# Nanobody substitutions against a Corynebacterium O-methyltransferase

The target is an O-methyltransferase from Corynebacterium.

Target sequence: MTDELRFYLESTTELDPTLEQAYEDAHEFGLPVPDIVTGRLLTTLTAATQAQAAIAITPAANVVGLYLLAGLGTNGILTCVAPEPEHQRFARQAFRSAGYSPSRIRFLPSRPLDVMGRLASHSYQLIYAEISPVDLKALVNTALPLLTTGGSIILPDVLFSGALIDEFRATRDMIAAREADEYICALEGVYVTRLPLGSGMTIITKLA

Starting nanobody, numbered sequentially along the chain: EVQLVESGGGLVQAGGSLRLSCVASGITSRISFTAWYRQPPGNERDWVATIFIGRERYADSVKGRFTVSRDNAKNTLYLQMNSLEPEDTATYYCWDRRNKIWGQGTLVTVSS

Here is the predicted structure of the unmutated complex.
């Protein structure tokens, strides 16, 4: 995708004031955030699937959570997983400012791999996860049982902008990401879609 | 009321450098998504570069030569222009997405 196309999409997509403030807060605090196109895809996927339960594994739950909540059904529940209390404080503030009841959000102040095994199986329609490349395979294996049939895992920025092809410059993280990508593409019982969003997004949809 | 004021334009030789500034005046709120455009003589405005939350985008014609940056404390957008070419001659404008406003422009002339 060219930078001109990215600029066109970013400049012409509406961004409400609460979400704009969430982006500014995350940036000022040094939290990585999804681009606007990625965020709108999350809203679209939650709305199109009529999702009732979603998980956000990200330091920037203020931004990601607003996108997910916008697409969730009226009584839909967002579970936010992040170990740092400050990240959850930002998210609570953003959700309150947007008018979402606290009863719609569950905060888990834990590392993802420490807590996800205790979440209800076959209960979630969408899981958005930012995690270190070395933990990608473990995350996918832990998240798949949590999905309902037709549910999806969204893995942003896991393809290193295509640099995974370059064997001469492979860092430890790039090697782990390549291995995870190969593992994911070989999974049975799923559809795997890879999109040129951010540095590369992988979507894993559970078929059965 | 929000106003954008560009500065730093001038006459420069091909191969030279200039740094443009765009300062938001008359406003206390932050500018979160801003862009540079340019209008060559007798032509329409063309997009040059944008920055949003530290993420930079560039038109193909300026990639590797121009760098956009932002100083949030000063409400200022910068455009560092290196390796200037005569085709870069234009009036340069800044644009703010939030307020849908343009600056007055600053003229850059690149001589061969």
């Amino acid at each position: 995708m060219t930078d001109e196309l990215r600029f066109y999409l970013e400049s012409t997509t509406e961004l409400d004031p609460t979400l704009e403030q969430a982006y500014e807060d995350a940036h000022e605090f040094g939290l990585p955030v999804p681009d606007i196109v990625t965020g709108r895809l999350l809203t679209t996927l939650t709305a199109a699937t009529q999702a009732q339960a979603a998980i956000a594994i990200t330091p920037a739950a203020n931004v990601v959570g607003l996108y997910l909540l916008a697409g969730l059904g009226t009584n839909g529940i967002l579970t936010c997983v992040a170990p740092e209390p400050e990240h959850q404080r930002f998210a609570r503030q953003a959700f309150r400012s947007a008018g979402y009841s606290p009863s719609r959000i569950r905060f888990l102040p834990s590392r993802p791999l420490d807590v996800m095994g205790r979440l209800a199986s076959h209960s979630y329609q969408l899981i958005y996860a930012e995690i270190s490349p070395v933990d990608l395979k473990a995350l996918v294996n832990t998240a798949l049982p949590l999905l309902t049939t037709g549910g999806s895992i969204i893995l942003p920025d896991v393809l290193f902008s295509g640099a995974l092809i370059d064997e001469f410059r492979a860092t430890r993280d790039m090697i782990a990401a390549r291995e995870a990508d190969e593992y994911i593409c070989a999974l049975e019982g799923v559809y795997v879609t890879r999109l040129p969003l951010g540095s590369g997004m992988t979507i894993i949809t559970k078929l059965a | 009321e929000v106003q954008l004021v560009e500065s730093g334009g001038g006459l420069v030789q091909a191969g030279g450098s200039l740094r443009l500034s765009c300062v938001a005046s008359g406003i206390t709120s932050r500018i979160s998504f801003t862009a540079w455009y340019r209008q060559p003589p007798g032509n329409e405005r063309d997009w040059v570069a944008t920055i949003f939350i530290g993420r930079e985008r560039y038109a193909d014609s300026v990639k590797g030569r121009f760098t956009v940056s932002r100083d949030n404390a000063k409400n200022t957008l910068y455009l560092q222009m290196n390796s200037l070419e005569p085709e870069d001659t234009a009036t340069y404008y800044c644009w703010d997405r939030r307020n849908k406003i343009w600056g007055q422009g600053t003229l850059v002339t690149v001589s061969s």

All structures and outcomes here are computed predictions, untested by experiment.

## Trial 1: F to R at position 33

Problem: I only have budget for variants predicted to bind better. Does F to R at position 33 qualify?

Solution: It doesn't; predicted binding falls sharply. The binder's F33, in CDR1, lies against target F7, E10 and S11, and the arginine variant cannot be placed reliably. This design may depend on that aromatic contact. The starting design remains the reference, the best so far.

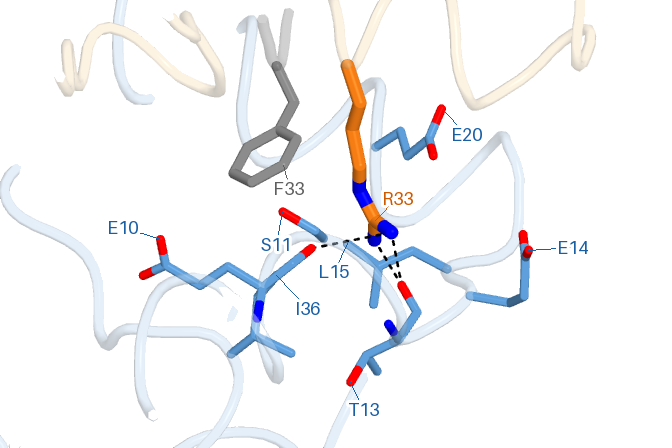
F to R at position 33 near target E10, S11 and E20, with the old side chain gray, the new one orange and target residues blue. Throughout, dashed lines are the polar contacts of just the one model drawn; the text goes by what most predictions agree on, which may be fewer bonds.

## Trial 2: G to T at position 54

Problem: Should G to T at position 54 be avoided?

Solution: Yes, predicted binding drops steeply. The binder's G54, in CDR2, only grazes target H27, and the variant has no dependable binding position. Threonine may crowd the loop or prevent a backbone turn that glycine allows. G54 stays.

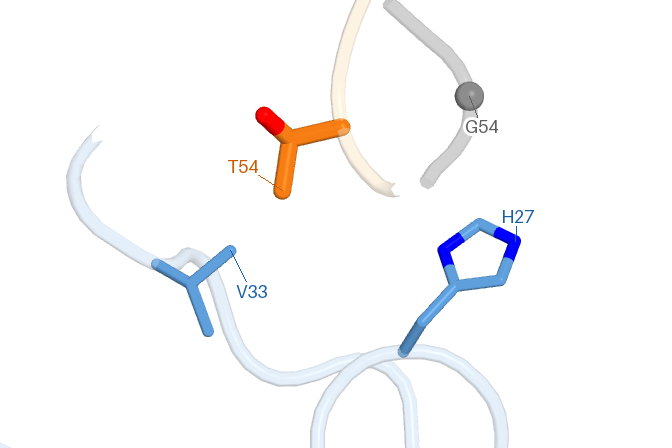
G to T at position 54, overlaid on the reference pose, with target H27 and V33.

## Trial 3: T to G at position 50

Problem: What affinity change is expected from T to G at position 50?

Solution: A predicted increase. The binder's T50, in CDR2, touches target F7, whereas glycine makes no lasting contact. Losing a contact does not explain a gain, but the freed space may help neighbors settle: binder F52 moves from target Y23 and I36 to F7, E10 and S11. This variant becomes the reference.

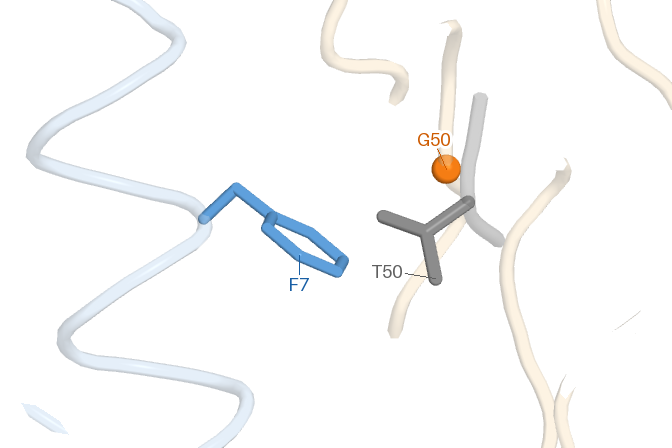
T to G at position 50, with target F7.

## Trial 4: F to T at position 52, R to P at position 97

Problem: Are F to T at position 52 and R to P at position 97 together predicted to improve on the reference?

Solution: No, they come out roughly equal. In CDR2, T52 keeps the phenylalanine's contacts with target F7, E10 and S11 and adds a hydrogen bond to E10. In CDR3, P97 touches target S11 but gives up the arginine's salt bridge to E20 and hydrogen bonds to the E10 and T13 backbone. The binder shifts, and gains and losses may cancel. Neither substitution is kept.

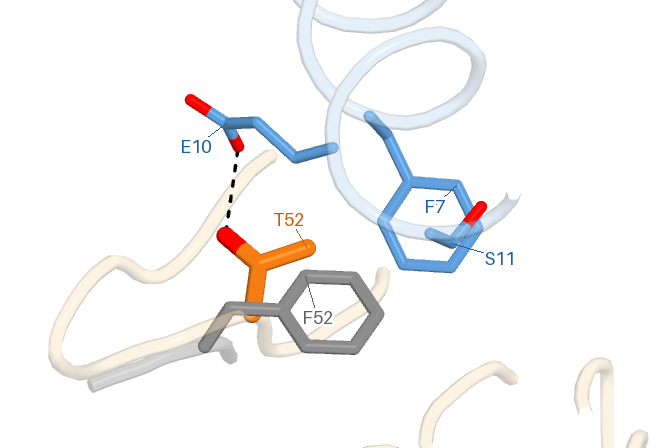
F to T at position 52, with target F7, E10 and S11.

## Trial 5: R to F at position 98

Problem: Does R to F at position 98 undermine what the reference already does well?

Solution: Yes, it undermines predicted binding. The binder's R98, in CDR3, forms a salt bridge with target E20. Phenylalanine still touches E20 but cannot pair with its charge, which probably accounts for the loss. R98 stays.

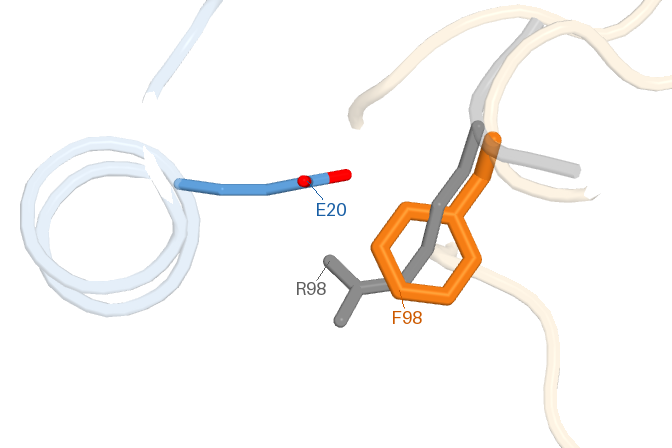
R to F at position 98, with target E20.

## Trial 6: S to A at position 32, R to D at position 97

Problem: Do S to A at position 32 and R to D at position 97 weaken or strengthen the association?

Solution: They are predicted to weaken it. In CDR1, neither S32 nor A32 holds a steady contact here. D97 touches target S11 but loses the arginine's backbone hydrogen bonds and E20 salt bridge. A negative charge plausibly suits this acidic surface poorly, though the pair does not isolate that effect. Both are dropped.

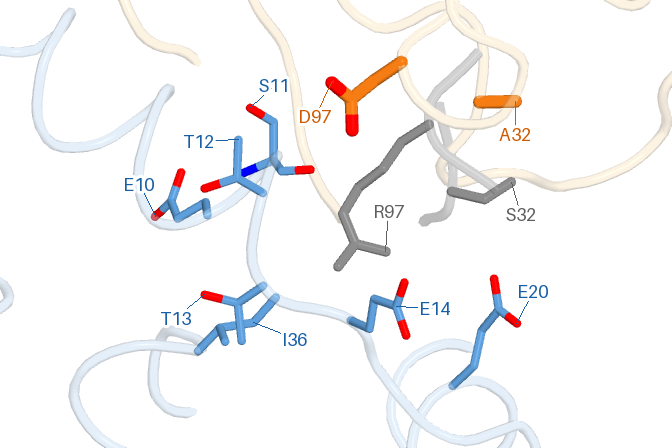
R to D at position 97 and S to A at position 32, with target E10, S11, T13 and E20.

## Trial 7: A to R at position 35, R to V at position 57

Problem: My budget covers only predicted gains. Do A to R at position 35 and R to V at position 57 qualify?

Solution: They don't; modelled binding goes far down. The binder's A35, in CDR1, sits against target F7, while R57, in CDR2, touches D3 and R6 and forms a salt bridge with E10. The variant finds no convincing fit. Crowding at F7, losing the salt bridge or both could be responsible. The reference stands.

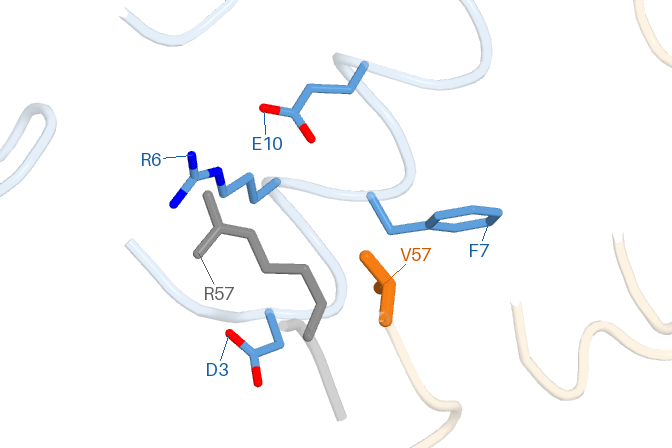
R to V at position 57, with target D3, R6, F7 and E10.

## Trial 8: I to L at position 31, I to F at position 53

Problem: Should the pair I to L at position 31 and I to F at position 53 be avoided?

Solution: No, it boosts predicted binding. In CDR1, L31 gives up the isoleucine's contact with target E24. In CDR2, I53 touches only target Y23, whereas F53 also reaches L15, E24 and H27, and its backbone hydrogen-bonds to H27. The broader ring is a likely contributor, although neither substitution is tested alone. Both enter the reference.

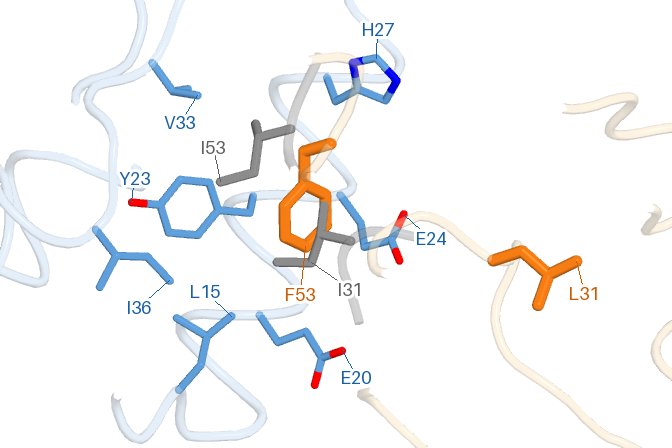
I to F at position 53 and I to L at position 31, with target L15, Y23, E24 and H27.

## Trial 9: S to Y at position 32, R to Y at position 57

Problem: How is affinity expected to change with S to Y at position 32 and R to Y at position 57?

Solution: It is expected to rise. The binder's S32 now hydrogen-bonds to target E24, whereas Y32 lies along E24, H27 and E28 of that helix and hydrogen-bonds to E28. Y57 keeps the arginine's contacts with target D3, R6 and F7, losing the E10 salt bridge but also the like charge beside R6. Either change could help, and both are carried forward.

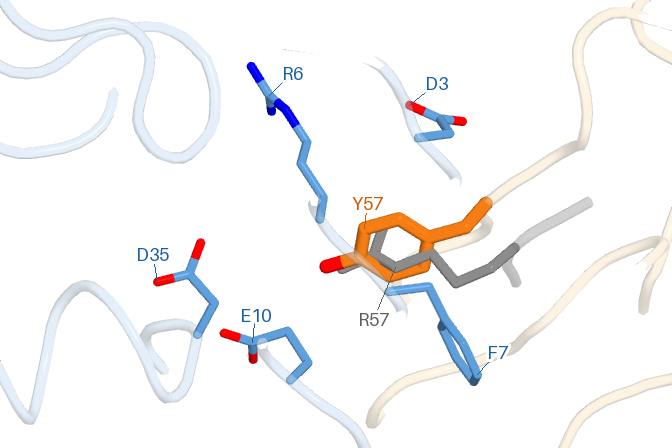
R to Y at position 57, with target D3, R6, F7 and E10.

## Trial 10: A to Q at position 35

Problem: Would you tell me whether A to Q at position 35 is predicted to improve on the reference?

Solution: No, it is a large step backward. Glutamine still touches target F7, but the binder shifts and its Y32 loses target H27 and E28. Together with the earlier arginine variant, this suggests little room for a long polar side chain against F7. A35 stays.

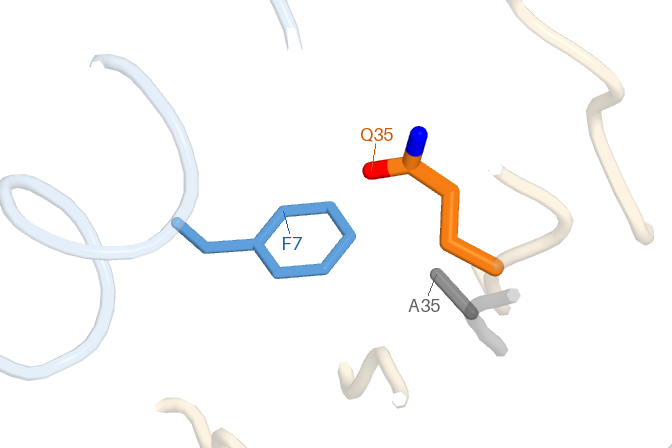
A to Q at position 35, with target F7.

## Trial 11: F to L at position 52, R to G at position 97

Problem: Do F to L at position 52 and R to G at position 97 undermine the reference's strengths?

Solution: Yes, predicted binding suffers. In this reference, binder F52 contacts target Y23, D35 and I36, while L52 meets only E10. R97 hydrogen-bonds to the backbone of target S11 and T13, while G97 merely brushes S11. Binder Y32 also loses target H27 and E28. The blame cannot be divided, and neither substitution is kept.

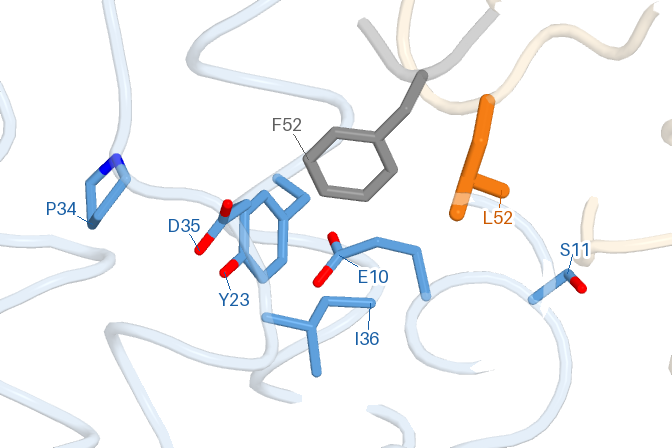
F to L at position 52, with target E10, Y23, D35 and I36.

## Trial 12: R to Y at position 30, Y to K at position 57

Problem: Is the association weakened or strengthened by R to Y at position 30 with Y to K at position 57?

Solution: It is greatly weakened in the prediction. In CDR1, Y30 touches target E28 and makes a backbone hydrogen bond to E24, but loses the arginine's E28 salt bridge. K57 keeps only target D3 among the tyrosine's contacts and brings positive charge back beside R6. Binder Y32 also lets go of target E28. Both substitutions may hurt, and both are dropped.

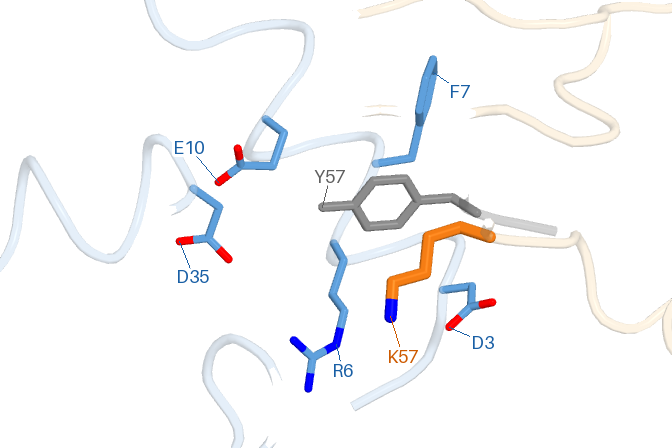
Y to K at position 57, with target D3, R6 and F7.

## Trial 13: Y to L at position 32

Problem: If I can only afford variants with better predicted binding, does Y to L at position 32 make the cut?

Solution: It doesn't; predicted binding goes down. Leucine keeps target E24 and H27 but loses E28, hydrogen bond included, and contacts of binder F33 and F52 rearrange. This single substitution suggests that tyrosine's reach and hydroxyl matter. Y32 stays.

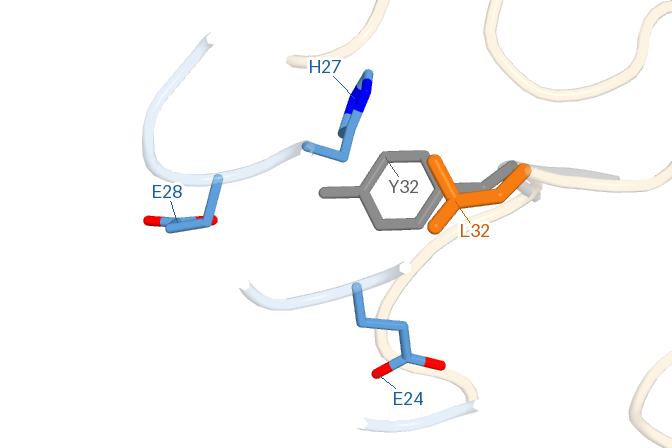
Y to L at position 32, with target E24, H27 and E28.

## Trial 14: Y to H at position 32, R to I at position 55

Problem: Should I avoid combining Y to H at position 32 with R to I at position 55?

Solution: Yes, predicted binding drops. The shorter H32 touches only target E24, missing H27 and E28. In CDR2, I55 touches target D35 in place of P34 and cannot make the arginine's hydrogen bond to the V33 backbone. Either lost hydrogen bond could matter. The reference is unchanged.

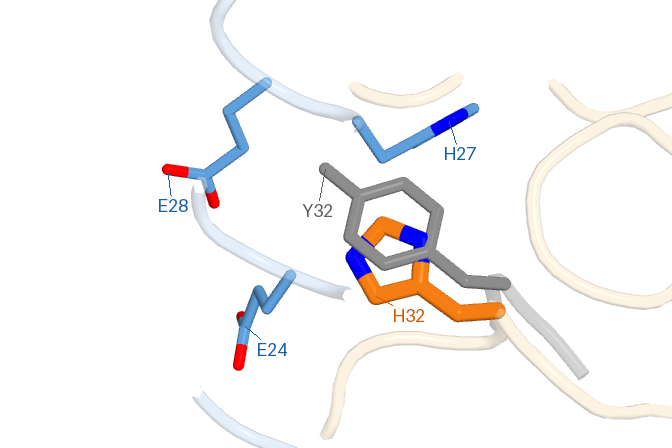
Y to H at position 32, with target E24, H27 and E28.

## Trial 15: F to R at position 33

Problem: What affinity change is expected from F to R at position 33 in the current reference?

Solution: A predicted increase. R33 leaves the phenylalanine's site at target F7, E10 and S11, touching L15 and forming a salt bridge with E20. Binder F52 takes over that site, releasing target Y23, D35 and I36. The same substitution fares far worse in trial 1, so the intervening changes presumably make this exchange possible. It is carried forward.

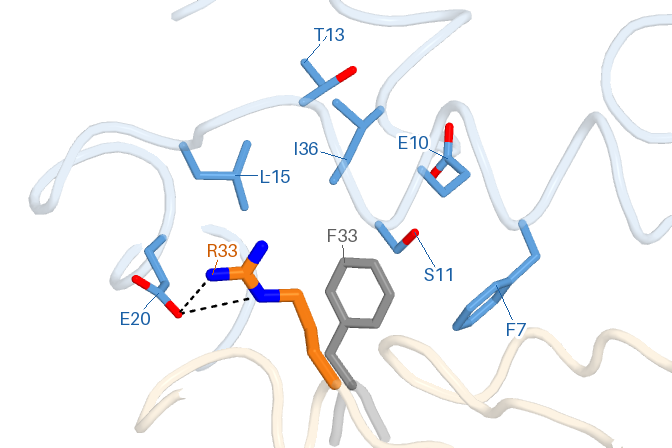
F to R at position 33, with target F7, E10, S11, L15 and E20.

## The resulting design

The best design comes from trial 15 and is predicted to bind far better than the start, with a confidently modelled interface. It carries L31, Y32, R33, G50, F53 and Y57.

Final sequence: EVQLVESGGGLVQAGGSLRLSCVASGITSRLYRTAWYRQPPGNERDWVAGIFFGREYYADSVKGRFTVSRDNAKNTLYLQMNSLEPEDTATYYCWDRRNKIWGQGTLVTVSS

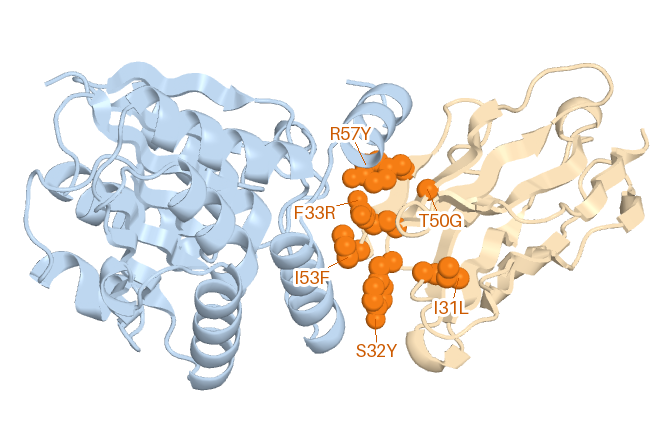
The final complex, with the target pale blue, the binder pale orange and side chains that differ from the start as orange spheres.

## What this target wants from a binder

The predictions favor aromatic cover on two target helices. Binder W47, F52, Y57 and W95 cover the stretch from target D3 to S11, with room left near F7 by a small A35 and G50. Binder F53 and Y32 cover target Y23, E24 and H27, and the tyrosine's hydrogen bond reaches E28.

They also favor positive charges opposite the target's acids: binder R30 with E28, R33 with E20, K63 with D3, R97 with E14 and R98 with E24. Binder R55 and R97 add hydrogen bonds to the target backbone. Several of these roles are inferred from contacts or paired substitutions alone.

The predictions disfavor long side chains at binder position 35, threonine at 54, replacing Y32 or R98 and, less certainly, an acid at 97 or a positive charge at 57 beside target R6. They favor arginine at 33 only in the later design, where F52 takes over its aromatic site.